Q: How does an antibody grip a surface where charged side chains, small hydroxyls and exposed backbone lie among scattered hydrophobic groups? That is the problem at this site on a DNA-binding protein from Sphingobacteriaceae, shown here as what may be a single domain.

Target: MRKLFLFLLFLSAGYIAKSQTMVLAKDAAQYVGKTVTICDSVYSTKALDKLTLINLGGAFPKELITVVINKEDLGKFTSEPSSMYIGNNICVTGLVSEFKGKPQIVITDPKQIVVK

Starting Fv: VH: QVQLTESGPGLVAPSQSLSITCTVSGFSDTNNVVHWVRQPPGKGLEWLVVIWSNGITNYNSALKSRLSISKDNSKSQVFLKMNSLQTDDTAMYYCARESNHMYWGQGTTLTVSS VL: DIELTQSPATLSVTPGDSVSLSCRASQSILKNLHWYQQKSHESPRLLIKYGSQSISGIPSRFSGSGSGTDFTLSINSVETEDFGMYFCQQDFVAPATFGGGTKLEIK

Predicted structure:
């Protein structure tokens, strides 16, 4: 009775509102293949020739998830993302994928990052 | 102490070119992201260009055909060039270094006059 | 390019008054809005970053709010040293742009 009522309200809310799933960075690996929002602090960044890495929830190699920006998308950013986001608390929205056994989110648009 | 110092020619004739140098010092971080911003007398601020720590550049689209930016990391210097100067390019020119904060130089005045 | 519209253009106040300065973006810039102060013959000084984040060394009477398109800089109990120009700046997408400014002057 109470459980059925809560279940129906939950399904109703999910059907009516297209919301992003909020996920803790530590749980990101469970969401491979899903679009989620993860918020955490940026502990380290690395600007490489082909891409930029933004590490959340811990500095390399202890990061919980990595945000990846490929070189072809860097020009959409006003300034260097590694400089813009280091030391900030951010929320990233995007598809969780896996690279060499670690979760990551590849973004293509500045809209996918919000500084808190 | 963190310092940014702009140096430039002060006065130039129309149709000539501008070259301004920004010298950056006092940062423990070697990642210099440097912006150029100008301000005409009595007017607002106009962003011109940024050069990233890895050399990527992003230009004000209205001015891109006349602007170029480069740097010499060994001297911690950033160079702004602007071609085909006109009188409405008269302004204070600032460099600013980005990190977790934004640090501005004192600016250098450019007057474009015959 | 993203246009930032600041209002009012001039705000005349007595020291001790509390004031709000508005910055409106032509499209959503999320929280990528920064506030600068510029006193006469000085370089701009960053007051607030990312809509509401405080900056070390800036008096606590300065605070920021807003996201999306509508942003506010608040000055609680204006001091004589606060008179000058205030600019908003967006860095959401290239090119970066500034608002036209609000002049805060003594009444």
């Amino acid at each position: 009775m109470r459980k059925l009522f809560l279940f129906l309200l939950f399904l109703s809310a999910g059907y009516i509102a297209k919301s992003q799933t909020m996920v803790l960075a530590k749980d990101a690996a469970q969401y491979v293949g899903k679009t989620v929002t993860i918020c955490d602090s940026v502990y380290s960044t690395k600007a490489l020739d082909k891409l930029t890495l933004i590490n959340l929830g811990g500095a390399f190699p202890k990061e919980l998830i990595t945000v990846v920006i490929n070189k072809e998308d860097l020009g959409k950013f006003t300034s260097e993302p590694s400089s813009m986001y280091i030391g900030n608390n951010i929320c990233v929205t995007g598809l969780v994928s896996e690279f060499k056994g670690k979760p990551q989110i590849v973004i293509t648009d500045p809209k996918q990052i919000v500084v808190k | 102490q963190v310092q940014l110092t702009e140096s430039g020619p002060g006065l130039v004739a129309p149709s000539q070119s501008l070259s301004i140098t920004c010298t950056v010092s006092g940062f423990s971080d070697t990642n210099n992201v440097v912006h150029w911003v100008r301000q005409p007398p009595g007017k607002g601020l106009e962003w011109l260009v940024v050069i990233w720590s890895n050399g990527i550049t992003n230009y004000n689209s209205a001015l891109k055909s006349r602007l170029s930016i480069s740097k010499d990391n060994s001297k911690s210097q950033v160079f702004l060039k602007m071609n085909s100067l006109q009188t409405d390019d008269t302004a204070m020119y600032y460099c600013a270094r980005e990190s977790n904060h934004m640090y501005w130089g004192q600016g250098t005045t450019l007057t474009v006059s015959s | 390019d993203i246009e930032l519209t600041q209002s009012p253009a001039t705000l005349s106040v007595t020291p001790g008054d509390s004031v709000s300065l508005s910055c409106r973006a032509s499209q959503s810039i999320l929280k990528n809005l920064h506030w600068y102060q510029q006193k006469s013959h000085e370089s701009p000084r960053l007051l607030i970053k990312y809509g509401s984040q405080s900056i070390s060394g800036i008096p606590s009477r300065f605070s920021g709010s807003g996201s999306g398109t509508d942003f506010t800089l608040s000055i609680n109990s204006v001091e004589t040293e606060d008179f000058g120009m205030y600019f908003c700046q967006q860095d959401f997408v290239a090119p970066a742009t500034f608002g036209g400014g609000t002049k805060l002057e003594i009444k």

A: It has to satisfy the polar groups while covering the greasy ones. All structures and binding effects here are computed, not measured, and may be mistaken. Numbering runs sequentially along each chain; H: and L: mark the antibody's heavy and light chains, and unprefixed residues are the target's. Each mutant is compared with the parent, the best design so far.

Q: H:Trp52, in CDR-H2, lies against Leu74, Phe77, Ser79, Glu80 and Pro81. What does H:W52R do?

A: It ranks lower. Arginine hydrogen-bonds to the backbone of Leu74, Phe77 and Ser79, but of the packing it keeps only Glu80, and H:Ser53 loses its bonds to that residue. New polar contacts apparently cannot make up for a broad ring.

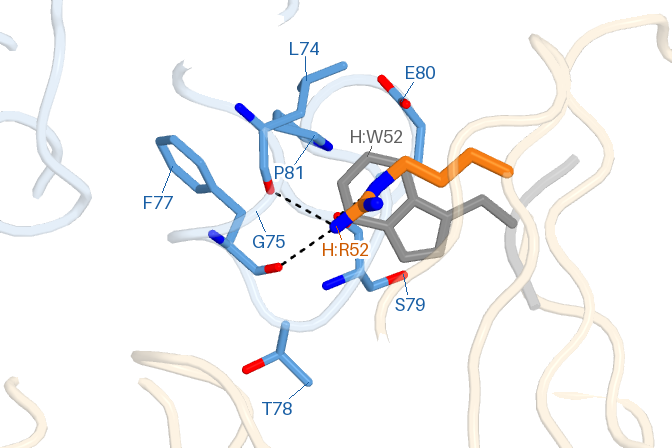
H:W52R beside Leu74 and Phe77 through Pro81, with the old side chain gray, the new one orange and target residues blue. The close-ups each come from a single predicted structure, whose polar contacts are dashed; the text counts only contacts that most of the models share.

Q: Nearby, H:Ile56 rests on Leu74. How does H:I56T fare?

A: The predicted effect is negative. Threonine makes no lasting contact, and L:Tyr50 loses its bond to the Met84 backbone. The smaller, more polar side chain probably covers Leu74 poorly.

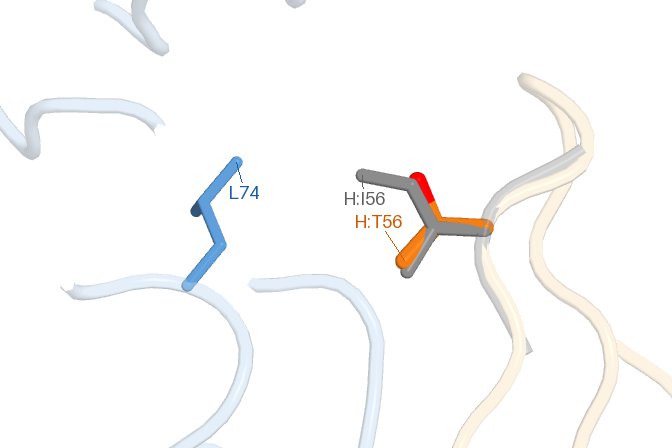
H:I56T with the target's Leu74.

Q: In CDR-L3, L:Val93 bonds to Thr78 through its backbone. What about L:V93Y?

A: This mutant comes out ahead in the prediction and becomes the parent. Tyrosine packs against Asp109 and Pro110 and hydrogen-bonds to Asp109, while L:Ala94 trades its bond to Thr78 for a backbone-to-backbone bond with Lys76. A long ring tipped with a hydroxyl seems to reach a patch that valine cannot.

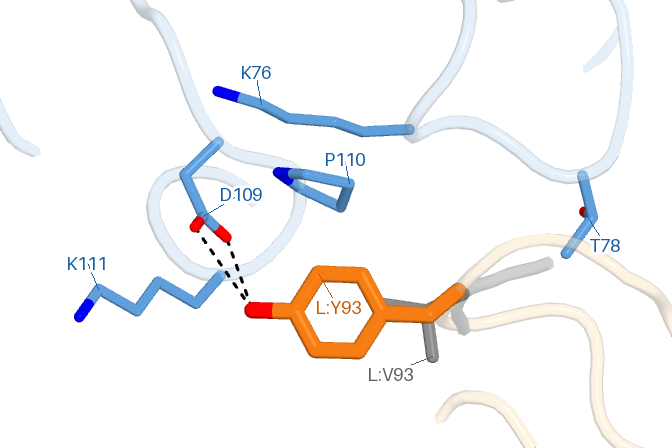
L:V93Y with Lys76, Thr78, Asp109 and Pro110.

Q: With L:Ala94 now bonded to Lys76, what comes of L:A94D?

A: It ranks far lower. Aspartate only grazes Thr78, the Lys76 bond disappears, and L:Tyr93 lets go of Asp109 and Pro110. A larger, charged side chain here likely unseats this part of the loop.

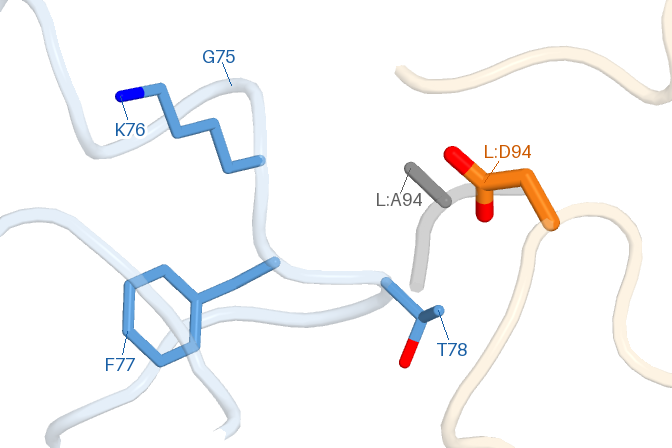
L:A94D with Gly75 through Thr78.

Q: And L:Y93N, replacing the tyrosine that holds Asp109 and Pro110?

A: That is expected to reduce affinity sharply. Asparagine merely brushes Lys76, Thr78 and Pro110, and L:Ala94 loses its Lys76 bond. Polarity without the ring's reach and surface appears insufficient.

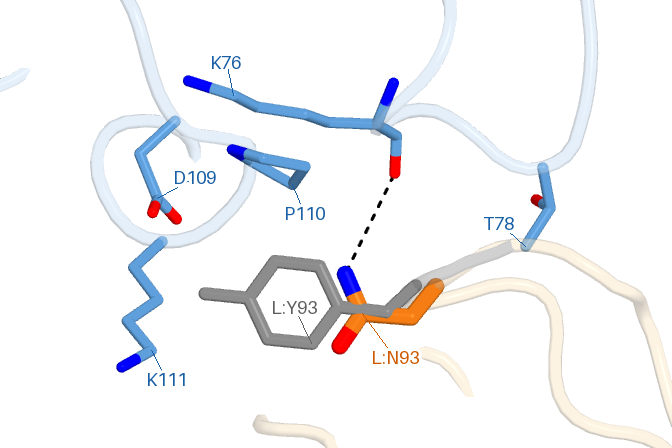
L:Y93N with Lys76, Thr78, Asp109 and Pro110.

Q: L:Leu30, in CDR-L1, leans on Lys111, while L:Gln90 has no stable target contact. What happens with L:L30W plus L:Q90S?

A: The pair comes out behind in the prediction. Tryptophan sits on Val114 instead of Lys111, and serine stays out of contact. Thr78 gains contacts with H:Trp52 and the L:Tyr93 backbone, but this mutant alone cannot show which replacement costs more.

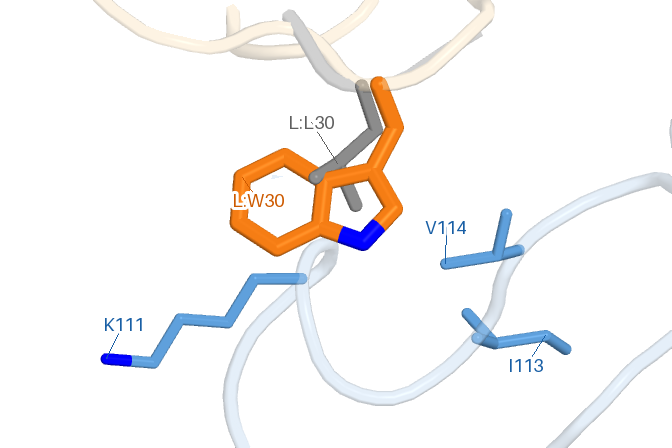
L:L30W with Lys111, Ile113 and Val114.

Q: What about L:L30W by itself, again replacing the leucine on Lys111?

A: It also ranks lower. The ring again moves to Val114, so this replacement is enough to cause a drop. Leucine may simply fit the hydrocarbon stem of Lys111 better.

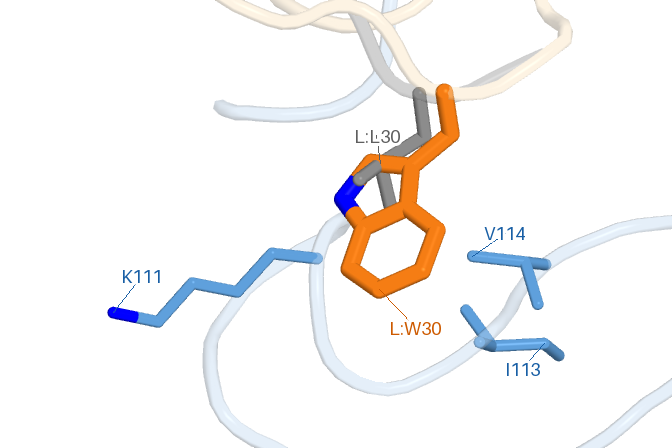
L:L30W alone, with Lys111, Ile113 and Val114.

Q: L:Phe92 covers Pro110 and Lys111. What does L:F92Y do?

A: The prediction puts it behind the parent. Tyrosine keeps Lys111 but loses Pro110, and its hydroxyl finds no bond to the target. That extra group may push the ring off the proline.

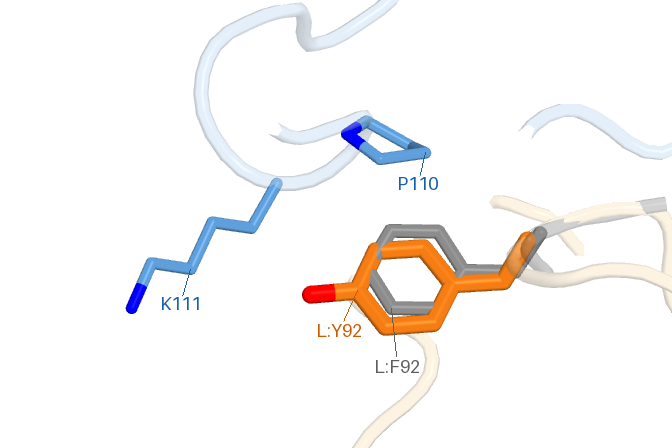
L:F92Y with Pro110 and Lys111.

Q: H:Asn31, in CDR-H1, has no persistent contact, and H:Asn54 just skims Ala47 and Glu80. How do H:N31R and H:N54T do together?

A: They are expected to enhance affinity, and both are carried forward. Arginine lightly touches Thr45 and Ser82, while the threonine's backbone bonds to Glu80. A firmer hold on that glutamate is a plausible reason, though neither replacement can be credited separately.

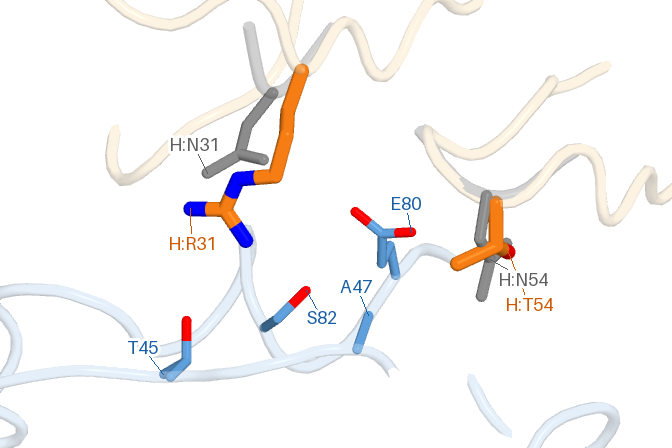
H:N31R and H:N54T with Thr45, Ala47, Glu80 and Ser82.

Q: H:Trp52 now covers Leu74 and Ser79 through Pro81, and H:Ser53 bonds to Glu80 through both backbone and side chain. What of H:W52Q with H:S53R?

A: The predicted effect is strongly negative. Glutamine bonds to the backbone of Leu74 and Ser79, and arginine to Ser82. However, packing on Leu74 and Pro81 goes, as do the Glu80 bonds from the serine hydroxyl and H:Thr54. This echoes H:W52R, although either replacement could be responsible.

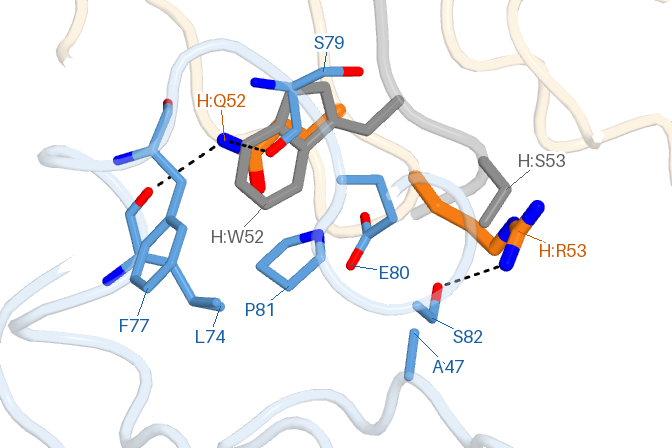
H:W52Q and H:S53R with Leu74 and Ser79 through Ser82.

Q: L:Asp91 contacts Thr78 and Met84, with a backbone bond to Thr78, and L:Tyr93 holds Asp109 and Pro110. Where does L:D91N with L:Y93D land?

A: Far behind in the prediction. Asparagine keeps the backbone bond, but the new aspartate hardly touches Thr78, and the Asp109, Pro110 and Lys76 contacts vanish. Given L:Y93N, losing the tyrosine is the likely cause, perhaps worsened by placing an acid near Asp109.

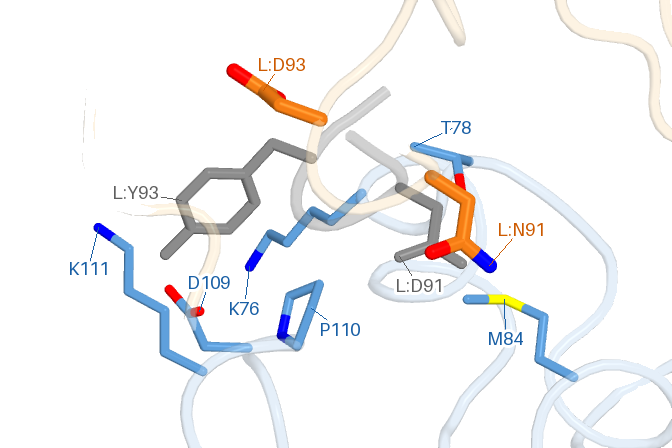
L:D91N and L:Y93D with Thr78, Met84, Asp109 and Pro110.

Q: H:Ile56 sits on Leu74, and H:Asn58 now only brushes Gly75 and Phe77. What about H:I56L with H:N58T?

A: The ranking is essentially unchanged, so the parent stays. Leucine makes faint contact with Leu74, and threonine has no steady partner. Keeping H:56 hydrophobic may be enough, though the two effects could also cancel.

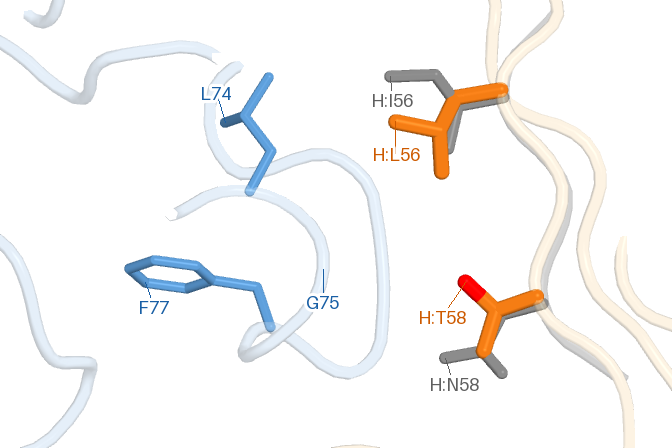
H:I56L and H:N58T with Leu74, Gly75 and Phe77.

Q: H:His35 grazes Ser79, and L:Ala96 packs against Thr78. What do H:H35A and L:A96S change?

A: The predicted effect is neutral, and neither is kept. Alanine at H:35 loses touch with the target, serine still meets Thr78, and H:Asn100 gains a bond to the Ile86 backbone. The histidine contact seems dispensable in this pairing.

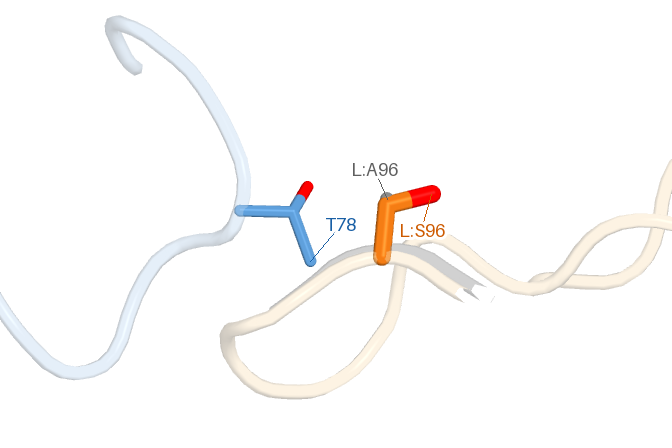
L:A96S with Thr78.

Q: H:Val50 makes slight contact with Thr78 and Ser79. How does H:V50N compare?

A: It ranks level with the parent and is not retained. Asparagine bonds to the Thr78 backbone, and H:Arg31 settles against Ile86. The new bond may only repay the cost of stripping water from an amide.

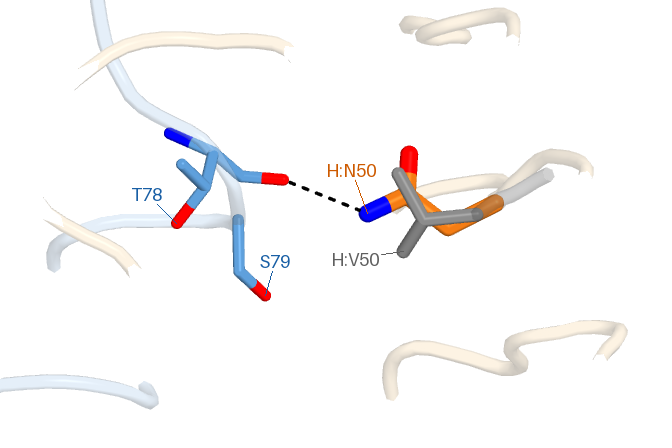
H:V50N with Thr78 and Ser79.

Q: L:Asp91 still lies against Thr78 and Met84, its backbone bonded to Thr78. What does L:D91G do?

A: It ranks higher and is kept. Glycine gives up the packing but preserves the backbone bond, while L:Tyr50 bonds to the Met84 backbone and L:Gln53 to Asn88. Removing a partly buried charge, or freeing space, may let the light chain settle better.

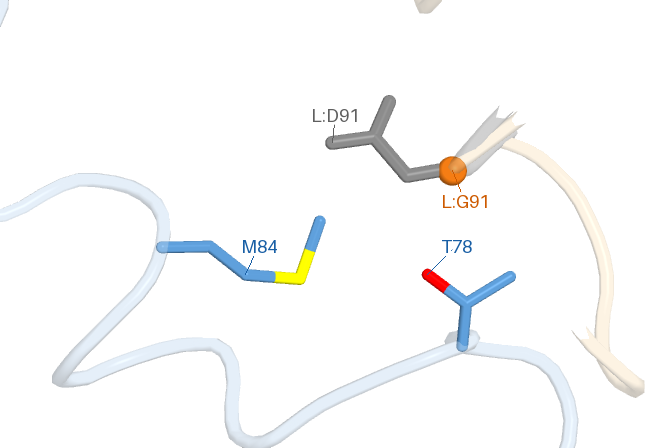
L:D91G with Thr78 and Met84.

Q: Which design is best overall?

A: The one carrying H:N31R, H:N54T, L:D91G and L:V93Y. It ranks far above the start, with a confidently predicted interface.

Final Fv: VH: QVQLTESGPGLVAPSQSLSITCTVSGFSDTRNVVHWVRQPPGKGLEWLVVIWSTGITNYNSALKSRLSISKDNSKSQVFLKMNSLQTDDTAMYYCARESNHMYWGQGTTLTVSS VL: DIELTQSPATLSVTPGDSVSLSCRASQSILKNLHWYQQKSHESPRLLIKYGSQSISGIPSRFSGSGSGTDFTLSINSVETEDFGMYFCQQGFYAPATFGGGTKLEIK

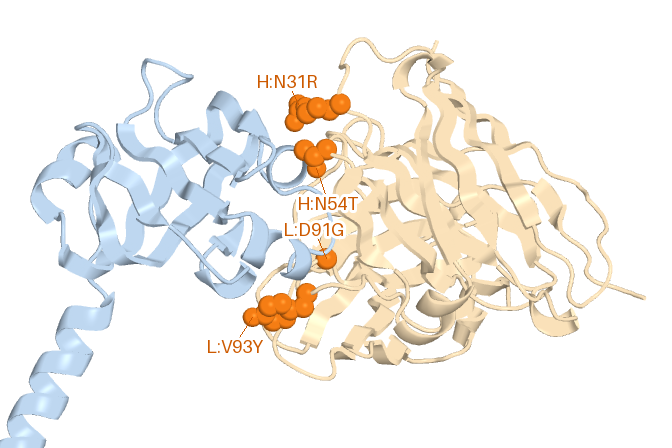
The final complex, with the target pale blue, the antibody pale orange and side chains that differ from the start as orange spheres.

Q: So what does this target want from a binder?

A: The predictions favor aromatic rings on two patches: tryptophan at H:52 across Leu74 and Phe77 through Pro81, and phenylalanine at L:92 with tyrosine at L:93 over Asp109 through Lys111. Beside them, aliphatic side chains suit H:56 and L:30. Small residues supply much of the hydrogen bonding, largely through backbone: H:Ser53 and H:Thr54 to Glu80, L:Gly91 to Thr78, and L:Ala94 to Lys76. H:Glu98 bonds to Ser79, while L:Tyr50 and L:Gln53 hold Met84, Asn88, Val115 and Lys116.

The predictions disfavor trading those rings for nonaromatic polar side chains, even when new hydrogen bonds form. They also argue against aspartate at L:91, L:93 or L:94, threonine at H:56, extra bulk at L:30 and a hydroxyl on L:Phe92.